Q: How does an antibody grip a surface where exposed hydrocarbon lies among charges of both signs? It has to cover the greasy patches without stranding a charge away from water. That is the problem on bacterial large ribosomal subunit protein uL23.

The target sequence: MEARDVILRPVVTESSMADIDDKRYTFDVDTRATKTQIKSAIEEIFDVKVIKLNVMNVKGHLKRQGRYSGYTKKRRKAIVTLSADSKEIKLFNEE

The starting antibody Fv: VH: QVQLKQSGPGLVQPSQSLSITCTVSGFSLTSYDVHWVRQSPGKGLEWLGVISYSGSTSYNTPFTSRLSINKDNSKSQVFFKMNSLQSNDTAIYYCARGPPFKELGFHYWGQGTLVTVSA VL: DILLTQSPVILSVSPGERVSFSCRASQSIDVELHWYQQRTNGSPRLLIKYARILASGIPSRFSGSGSGTDFTLSINSVESEDIADYYCQQGYDTPATFGAGTKLELK

Predicted complex (target, then binder):
């Protein structure tokens, strides 16, 4: 699974945006991705050093039984914390 | 300079097929996903589907049986094909590019292709 | 699909006035609401992403606010070049969906 298939998109909320000041970033990730794959993907894509990683299923404890139409999406989220000397992740780069 | 340029307008007879080519410059199709959106009097702006940087596709449910998106990375071209057009498919069709994430946001748009389906 | 309802259908203002556009979602979409401008014969142009972040090259007279279901786009001093249609779009869930638009015109 390639790094770009693991990291789907940044999670942008009021809460997650406040966390950026602490070098903490939240992403939606592939539901099959392991912690090791997520860490490696973030470090590869953004050229950063991850020191802490938490992974959670958001609303994902609700059964997802091939419900393709009418279902609210569910996501696996990863909260990464970068080392103090790592460069920051530019979430809103349009280039 | 990021640009998406679309092939010109089309007149399509009912039940026939529509083909649009979106030629991109200023970025690589191996790095970005390309979306298709149409704008019609009846339904306004409507997302149709996407082809990812890897070549995988996802289509809006009403179009899954008649929409096909393909690309040629070396020619920087994305190909939109829709079959079995009816009069309510009359619309301006756009290709659009978002950020390098699986994100439903559209930062750059083609000029649009007006497609008219005879009543 | 997530329905976005824009109001009003038409806004008529004089240059220099402050104007606000409303977009309401049929369910919570957090801040995953984007705003586009479309001038006559033009393509949509991204103005605001994630409810409140200005897109590159967009003048600071534009601003956005809201979260959950209620969102607002504002222009603090309308200029003649702002005459256009304005659309909201949710990126929270596939398929992406758009509001029906609000037309801004001069008195």
């Amino acid at each position: 699974m390639e790094a770009r298939d693991v990291i789907l998109r940044p999670v942008v909320t009021e809460s997650s945006m406040a966390d950026i000041d602490d070098k903490r970033y939240t992403f939606d990730v592939d539901t099959r991705a392991t912690k090791t794959q997520i860490k490696s993907a973030i470090e590869e894509i953004f050229d950063v050093k991850v020191i802490k990683l938490n992974v959670m299923n958001v609303k994902g404890h609700l059964k997802r039984q091939g419900r393709y139409s009418g279902y609210t999406k569910k996501r696996r989220k990863a909260i990464v914390t970068l080392s103090a000397d790592s460069k920051e992740i530019k979430l809103f780069n349009e280039e | 300079q990021v640009q998406l340029k679309q092939s010109g307008p089309g007149l399509v007879q009912p039940s026939q097929s529509l083909s649009i080519t979106c030629t991109v410059s200023g970025f690589s199709l191996t790095s970005y996903d390309v979306h298709w959106v149409r704008q019609s009097p009846g339904k306004g702006l409507e997302w149709l589907g996407v082809i990812s940087y890897s070549g995988s596709t996802s289509y809006n449910t009403p179009f899954t049986s008649r929409l096909s998106i393909n690309k040629d990375n070396s020619k920087s071209q994305v190909f939109f094909k829709m079959n079995s057009l009816q009069s309510n498919d009359t619309a301006i069709y756009y290709c659009a590019r978002g950020p390098p994430f699986k994100e439903l946001g559209f930062h750059y748009w083609g000029q649009g292709t007006l497609v008219t389906v005879s009543a | 699909d997530i329905l976005l309802t824009q109001s009003p259908v038409i806004l008529s203002v004089s240059p220099g006035e402050r104007v606000s556009f409303s977009c309401r979602a049929s369910q919570s979409i957090d801040v995953e609401l984007h705003w586009y401008q479309q001038r006559t014969n033009g393509s949509p142009r991204l103005l605001i992403k994630y409810a409140r972040i200005l897109a590159s090259g967009i003048p600071s007279r534009f601003s956005g606010s809201g979260s959950g279901t209620d969102f607002t786009l504002s222009i603090n001093s309308v200029e003649s070049e702002d005459i256009a249609d304005y659309y909201c779009q949710q990126g929270y869930d596939t398929p992406a969906t758009f509001g029906a638009g609000t037309k801004l015109e001069l008195k």

A: The site combines loops, a short stretch of strand, parts of helices and an acidic tail. The structures and binding effects here may be plausible, but all are computed and none is measured. H: and L: mark the antibody's heavy and light chains, each numbered sequentially, and unprefixed residues are the target's. Each round is compared with the template, the best design up to that point.

Q: Start with H:His107Met in CDR-H3, where the histidine rests against target Glu94. Does the binder become less sticky?

A: Yes, much less sticky in the prediction, and the template stays. The variant has no reliable placement on the target, and the single original contact doesn't explain so large an effect.

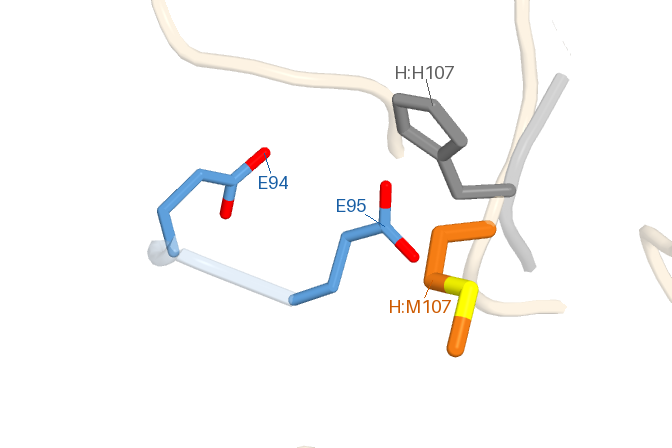
H:His107Met beside target Glu94 and Glu95, with the old side chain gray, the new one orange and target residues blue. These views use one predicted model apiece and draw its polar contacts as dashes; a bond that most other predictions lack is treated as absent in the text.

Q: L:Asp30 in CDR-L1 lies against target Thr13. Is it correct that L:Asp30Gln outperforms the template?

A: No, it is predicted to underperform badly, with no dependable binding geometry. Glutamine is longer and uncharged, and either difference might matter.

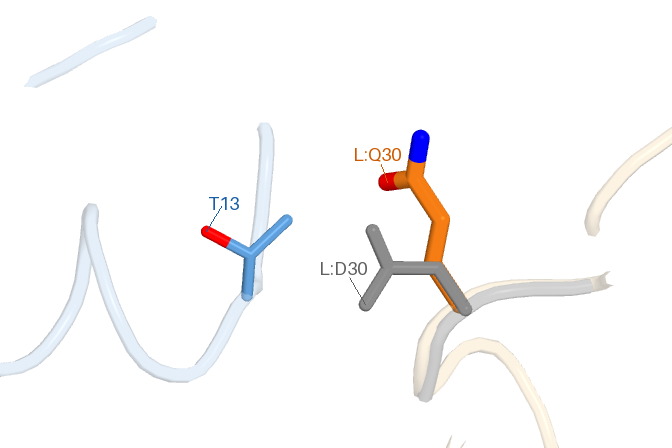
L:Asp30Gln near target Thr13, with the variant overlaid on the template's pose.

Q: L:Ile53 in CDR-L2 touches target Met17 and Phe92. Gain, loss or no change from L:Ile53Leu?

A: A large predicted loss, leaving the complex uncertain. Leucine is about as greasy but branches farther from the backbone, so this patch may be sensitive to shape.

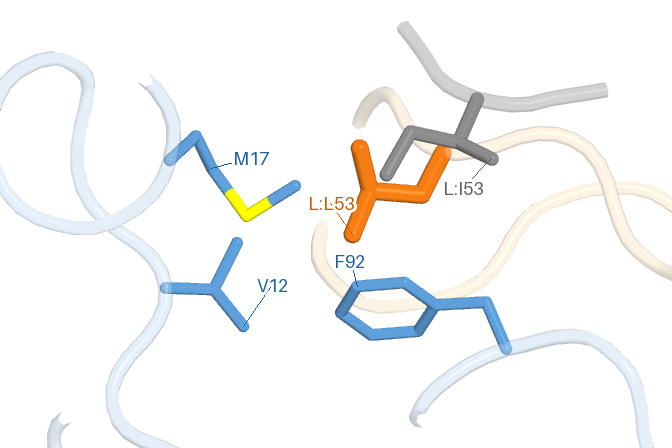
L:Ile53Leu with target Val12, Met17 and Phe92.

Q: H:Tyr32 in CDR-H1 hydrogen-bonds to the backbone of target Glu95. Predict the consequence of H:Tyr32Arg.

A: Probably far weaker engagement, and no clear pose emerges. Arginine might seem suited to an acidic tail, but a flexible chain may be a poor substitute for a hydroxyl positioned by a rigid ring.

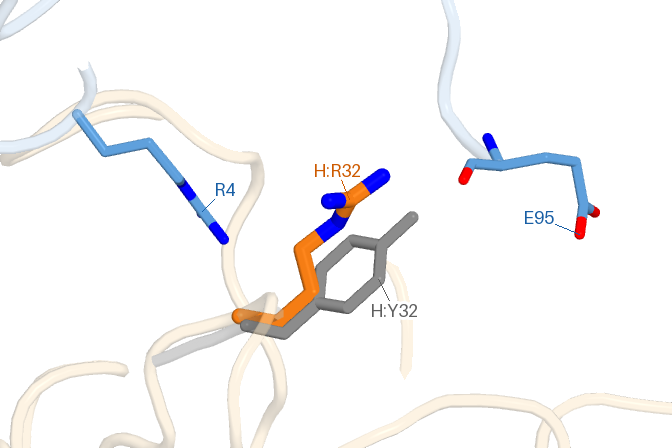
H:Tyr32Arg near target Arg4 and Glu95, with the variant superimposed on the template's pose.

Q: H:Glu103 in CDR-H3 only grazes target Pro10. Claim: the H:Glu103Trp variant and the template bind about equally. True or false?

A: False; the variant is predicted to bind far worse and finds no convincing placement. Tryptophan adds bulk and removes a negative charge near target Arg9, and either could be responsible.

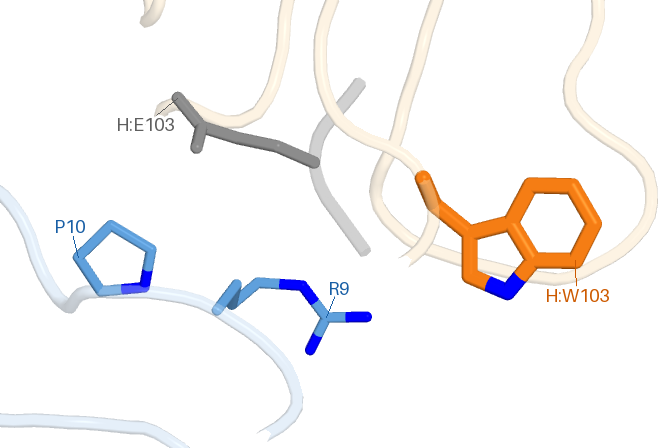
H:Glu103Trp beside target Arg9 and Pro10.

Q: H:Phe101 in CDR-H3 nestles against target Leu8, Arg9, Pro10 and Phe46. So if I introduce H:Phe101Glu, does binding go down?

A: Yes, predicted binding drops sharply and the pose becomes unreliable. Despite the nearby arginine, this patch is largely nonpolar, and a carboxylate probably gives up water there without replacing the ring's packing.

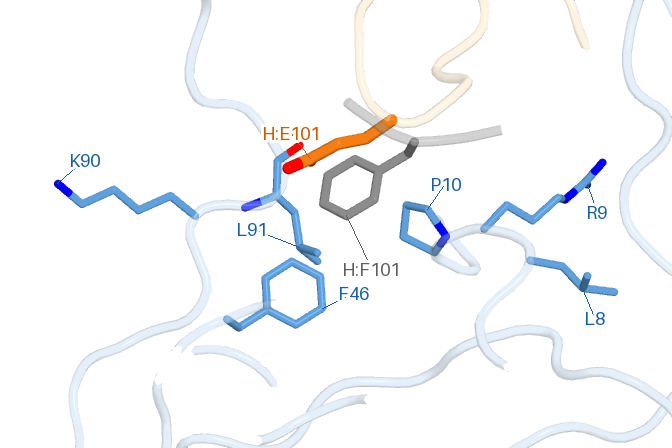
H:Phe101Glu among target Leu8, Arg9, Pro10, Phe46, Lys90 and Leu91.

Q: L:Glu32 in CDR-L1 forms a salt bridge with target Arg9. With L:Glu32Ile, does the binder become less sticky?

A: Yes, far less, as modelled, with no trustworthy arrangement of the complex. Isoleucine cannot pair with arginine, so the target's charge is probably left short of a partner.

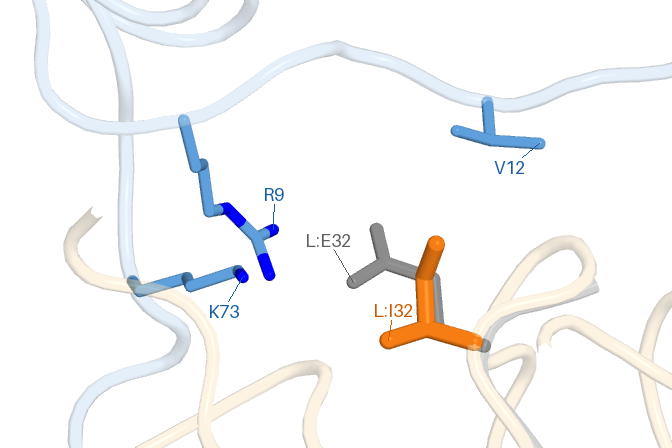
L:Glu32Ile near target Arg9, Val12 and Lys73, with the variant placed on the template's pose.

Q: L:Arg52 in CDR-L2 makes a salt bridge to target Glu14 and leans on Met17. Does L:Arg52Tyr outperform the template?

A: No, it falls far short in the prediction, and its placement is unresolved. Arginine offers both a charged tip for glutamate and a hydrocarbon stem for methionine. Tyrosine can presumably supply only the packing.

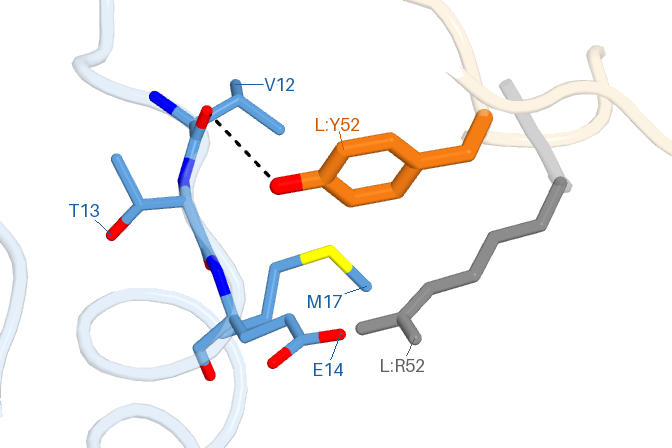
L:Arg52Tyr with target Val12, Thr13, Glu14 and Met17.

Q: L:Tyr50, also in CDR-L2, covers target Val12 and Phe92. Gain, loss or no change from L:Tyr50Asp?

A: A large computed loss, again without a credible pose. The likely cost is replacing a broad ring with a charged group against two hydrophobic side chains.

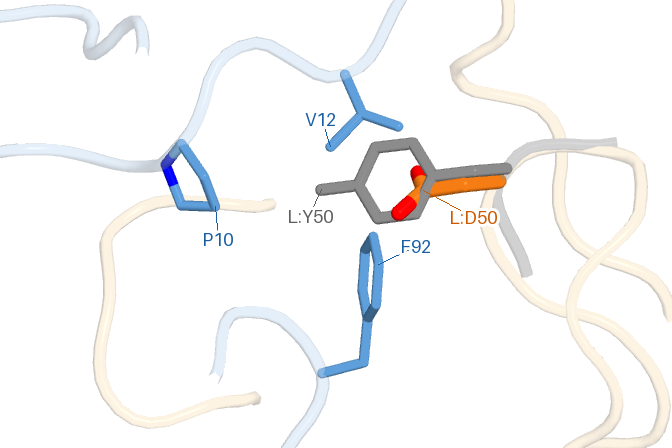
L:Tyr50Asp near target Pro10, Val12 and Phe92, with the variant overlaid on the template's pose.

Q: Return to H:Phe101 and its contacts with target Leu8, Arg9, Pro10 and Phe46. Predict the consequence of H:Phe101Ile.

A: Probably much weaker engagement, with no well-defined complex. Since isoleucine and glutamate both fare poorly, being nonpolar seems insufficient here. The ring's reach and flat face may be what counts.

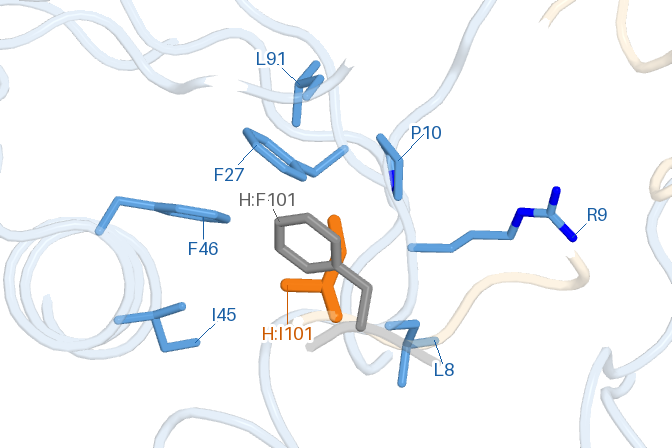
H:Phe101Ile among target Leu8, Arg9, Pro10, Phe27, Ile45, Phe46 and Leu91.

Q: H:Tyr53 in CDR-H2 lies against target Arg4 and hydrogen-bonds to Asp5. Claim: the H:Tyr53His variant and the template bind about equally. True or false?

A: False; the variant is predicted to bind better and becomes the template. Histidine keeps the bond to Asp5 but gives up the packing on Arg4. Farther away, H:Pro99 now touches target Glu94, while H:Arg97 and L:Ser56 lose their hydrogen bonds to that residue. A smaller polar ring may reach Asp5 more comfortably, though this mixed exchange doesn't fully explain the gain.

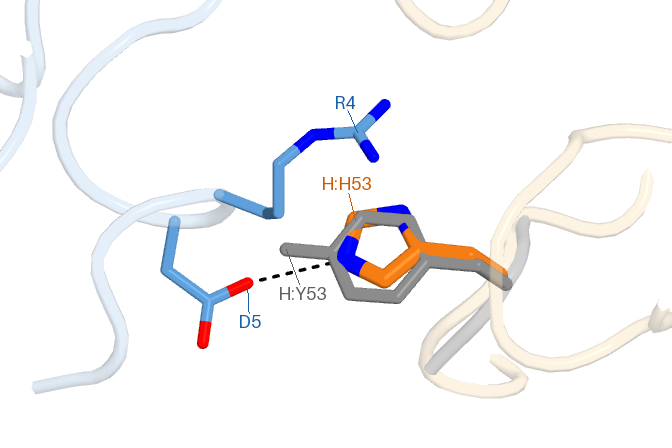
H:Tyr53His beside target Arg4 and Asp5, with the earlier binder laid onto the new pose.

Q: In this template, H:Glu103 sits against target Pro10. So if I introduce H:Glu103Gln, does binding go down?

A: Yes, it drops in the prediction, so the edit is set aside. Glutamine still touches Pro10, but the antibody shifts. H:Arg97 regains its bond to the target Glu94 backbone, while H:Asp33 and H:His35 lose their hydrogen bonds to target Tyr71, and H:Asp33 its packing there too. Because the two side chains are similar in size, the charge may help hold the pose.

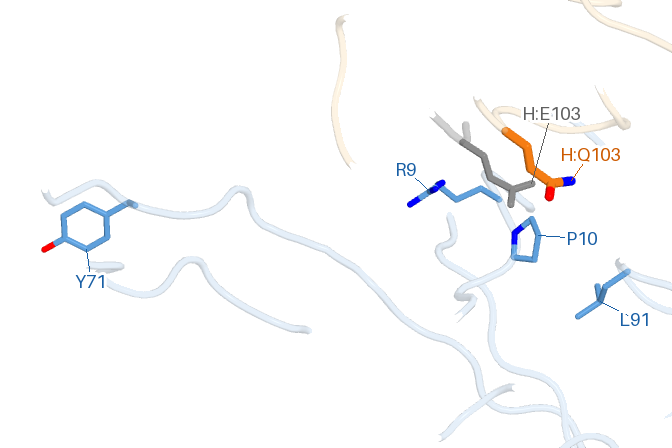
H:Glu103Gln with target Arg9, Pro10, Tyr71 and Leu91.

Q: Back to L:Tyr50, the ring that meets target Val12 and Phe92. With L:Tyr50Arg, does the binder become less sticky?

A: Yes, it is expected to be far less sticky, and no firm pose is found. Charges of both signs now fare badly here, which suggests that the patch favors a neutral ring.

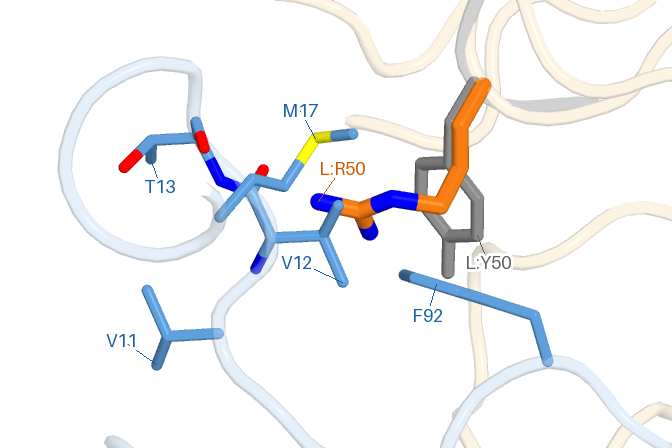
L:Tyr50Arg near target Val11, Val12, Thr13, Met17 and Phe92, with the variant superimposed on the template's pose.

Q: H:His107 still rests against target Glu94. Does H:His107Met, made on the template carrying H:His53, outperform that template?

A: It does in the prediction, and the new template carries both edits. Methionine keeps the contact with Glu94, and H:Arg97 recovers its bond to that residue's backbone. Target Arg9 gains a salt bridge from L:Glu32 and packing from H:Glu103, but loses a hydrogen bond from the H:Lys102 backbone. H:Pro99 also leaves Glu94.

A flexible side chain may let these neighbors settle better. Yet the same edit does very poorly on the starting design, so its benefit appears to depend on H:His53, for reasons the contacts don't reveal.

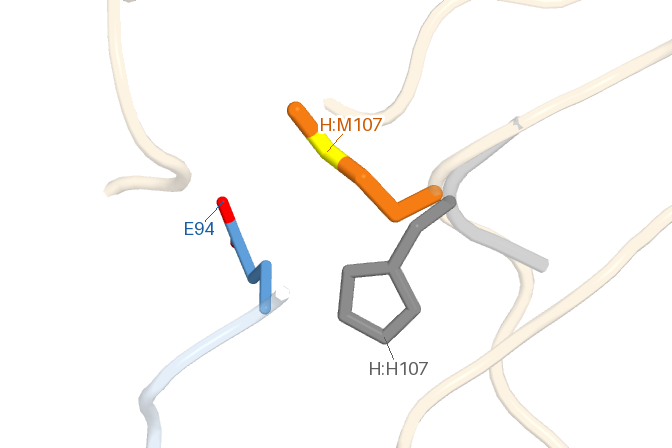
H:His107Met beside target Glu94.

Q: H:Asp33 in CDR-H1 touches target Tyr71 and hydrogen-bonds to it. Gain, loss or no change from H:Asp33Tyr?

A: A large predicted loss, and the template stands. The new tyrosine makes no lasting target contact, the pose moves, and framework residue L:Ser67 comes away from target Glu14. A bulky ring probably cannot fit where the short carboxylate meets Tyr71.

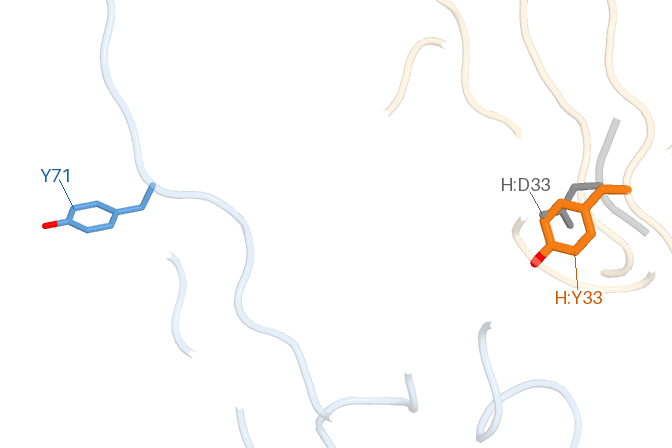
H:Asp33Tyr beside target Tyr71.

Q: With H:Met107 in place, H:Glu103 touches both target Arg9 and Pro10. Predict the consequence of H:Glu103Gln now.

A: Probably weaker engagement, so glutamate stays. Glutamine holds only Pro10. H:Phe101 leaves Pro10 and picks up target Ile7 and Ile45, and L:Val31 reaches Met17. Meanwhile H:His53 loses its bond to target Asp5, and the H:Pro100 backbone its bond to Arg4. The extra nonpolar contacts apparently don't compensate. Every replacement tried at H:Glu103 removes the acid and scores worse, which points to a useful attraction to Arg9.

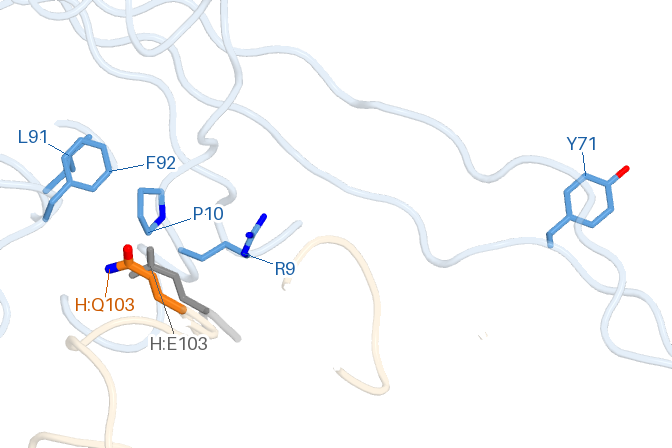
H:Glu103Gln with target Arg9, Pro10, Tyr71, Leu91 and Phe92.

Q: H:Ser58 in CDR-H2 just brushes target Ser69. Claim: the H:Ser58Asp variant and the template bind about equally. True or false?

A: True, about equally as computed, and the template keeps its serine. Aspartate does settle against Ser69, but this is probably a water-exposed edge where a little more contact earns little.

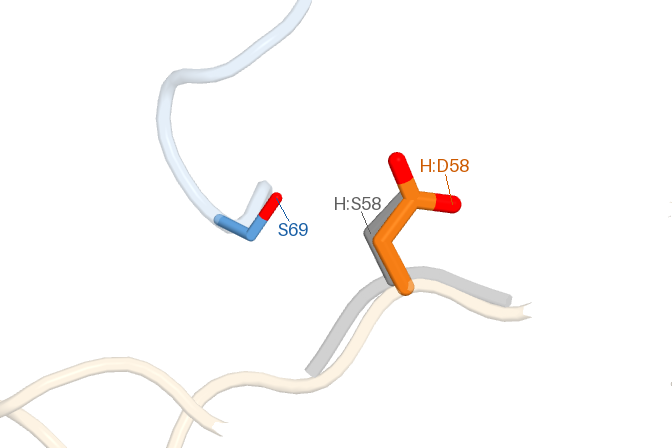
H:Ser58Asp beside target Ser69.

Q: Which design comes out best overall?

A: The one carrying H:Tyr53His and H:His107Met. It is predicted to bind far better than the start, with a confidently modelled interface.

Its sequence: VH: QVQLKQSGPGLVQPSQSLSITCTVSGFSLTSYDVHWVRQSPGKGLEWLGVISHSGSTSYNTPFTSRLSINKDNSKSQVFFKMNSLQSNDTAIYYCARGPPFKELGFMYWGQGTLVTVSA VL: DILLTQSPVILSVSPGERVSFSCRASQSIDVELHWYQQRTNGSPRLLIKYARILASGIPSRFSGSGSGTDFTLSINSVESEDIADYYCQQGYDTPATFGAGTKLELK

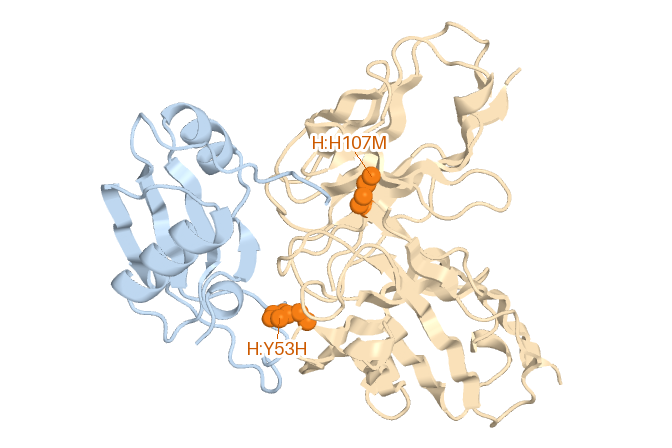
The whole final complex, with the target pale blue, the binder pale orange and the side chains that differ from the start as orange spheres.

Q: What does this target want from a binder?

A: The predictions favor shaped hydrophobic cover on two patches. H:Phe101 supplies a ring for target Leu8, Pro10 and Phe46, while L:Tyr50 and the beta-branched L:Ile53 together cover target Val12, Met17 and Phe92.

Around them, the predictions favor matched polar partners: the acids L:Glu32 and H:Glu103 near target Arg9, L:Arg52 at Glu14, short acids at L:Asp30 and H:Asp33 for Thr13 and Tyr71, and H:Tyr32 at the Glu95 backbone. Histidine is preferred to tyrosine at H:53, facing target Asp5, and with it in place methionine is preferred at H:107, against Glu94. The bond between the H:Lys102 and target Leu8 backbones, and the L:Lys49 salt bridge to Glu94, appear in both starting and final models but go untested.

The predictions disfavor charges on the greasy patches, removing the partners of target Arg9 or Glu14, and large rings at H:33 or H:103. Preferences seen only on the starting design deserve caution, since even mild edits unsettle its modelled pose, and an edit's value can reverse once another position changes.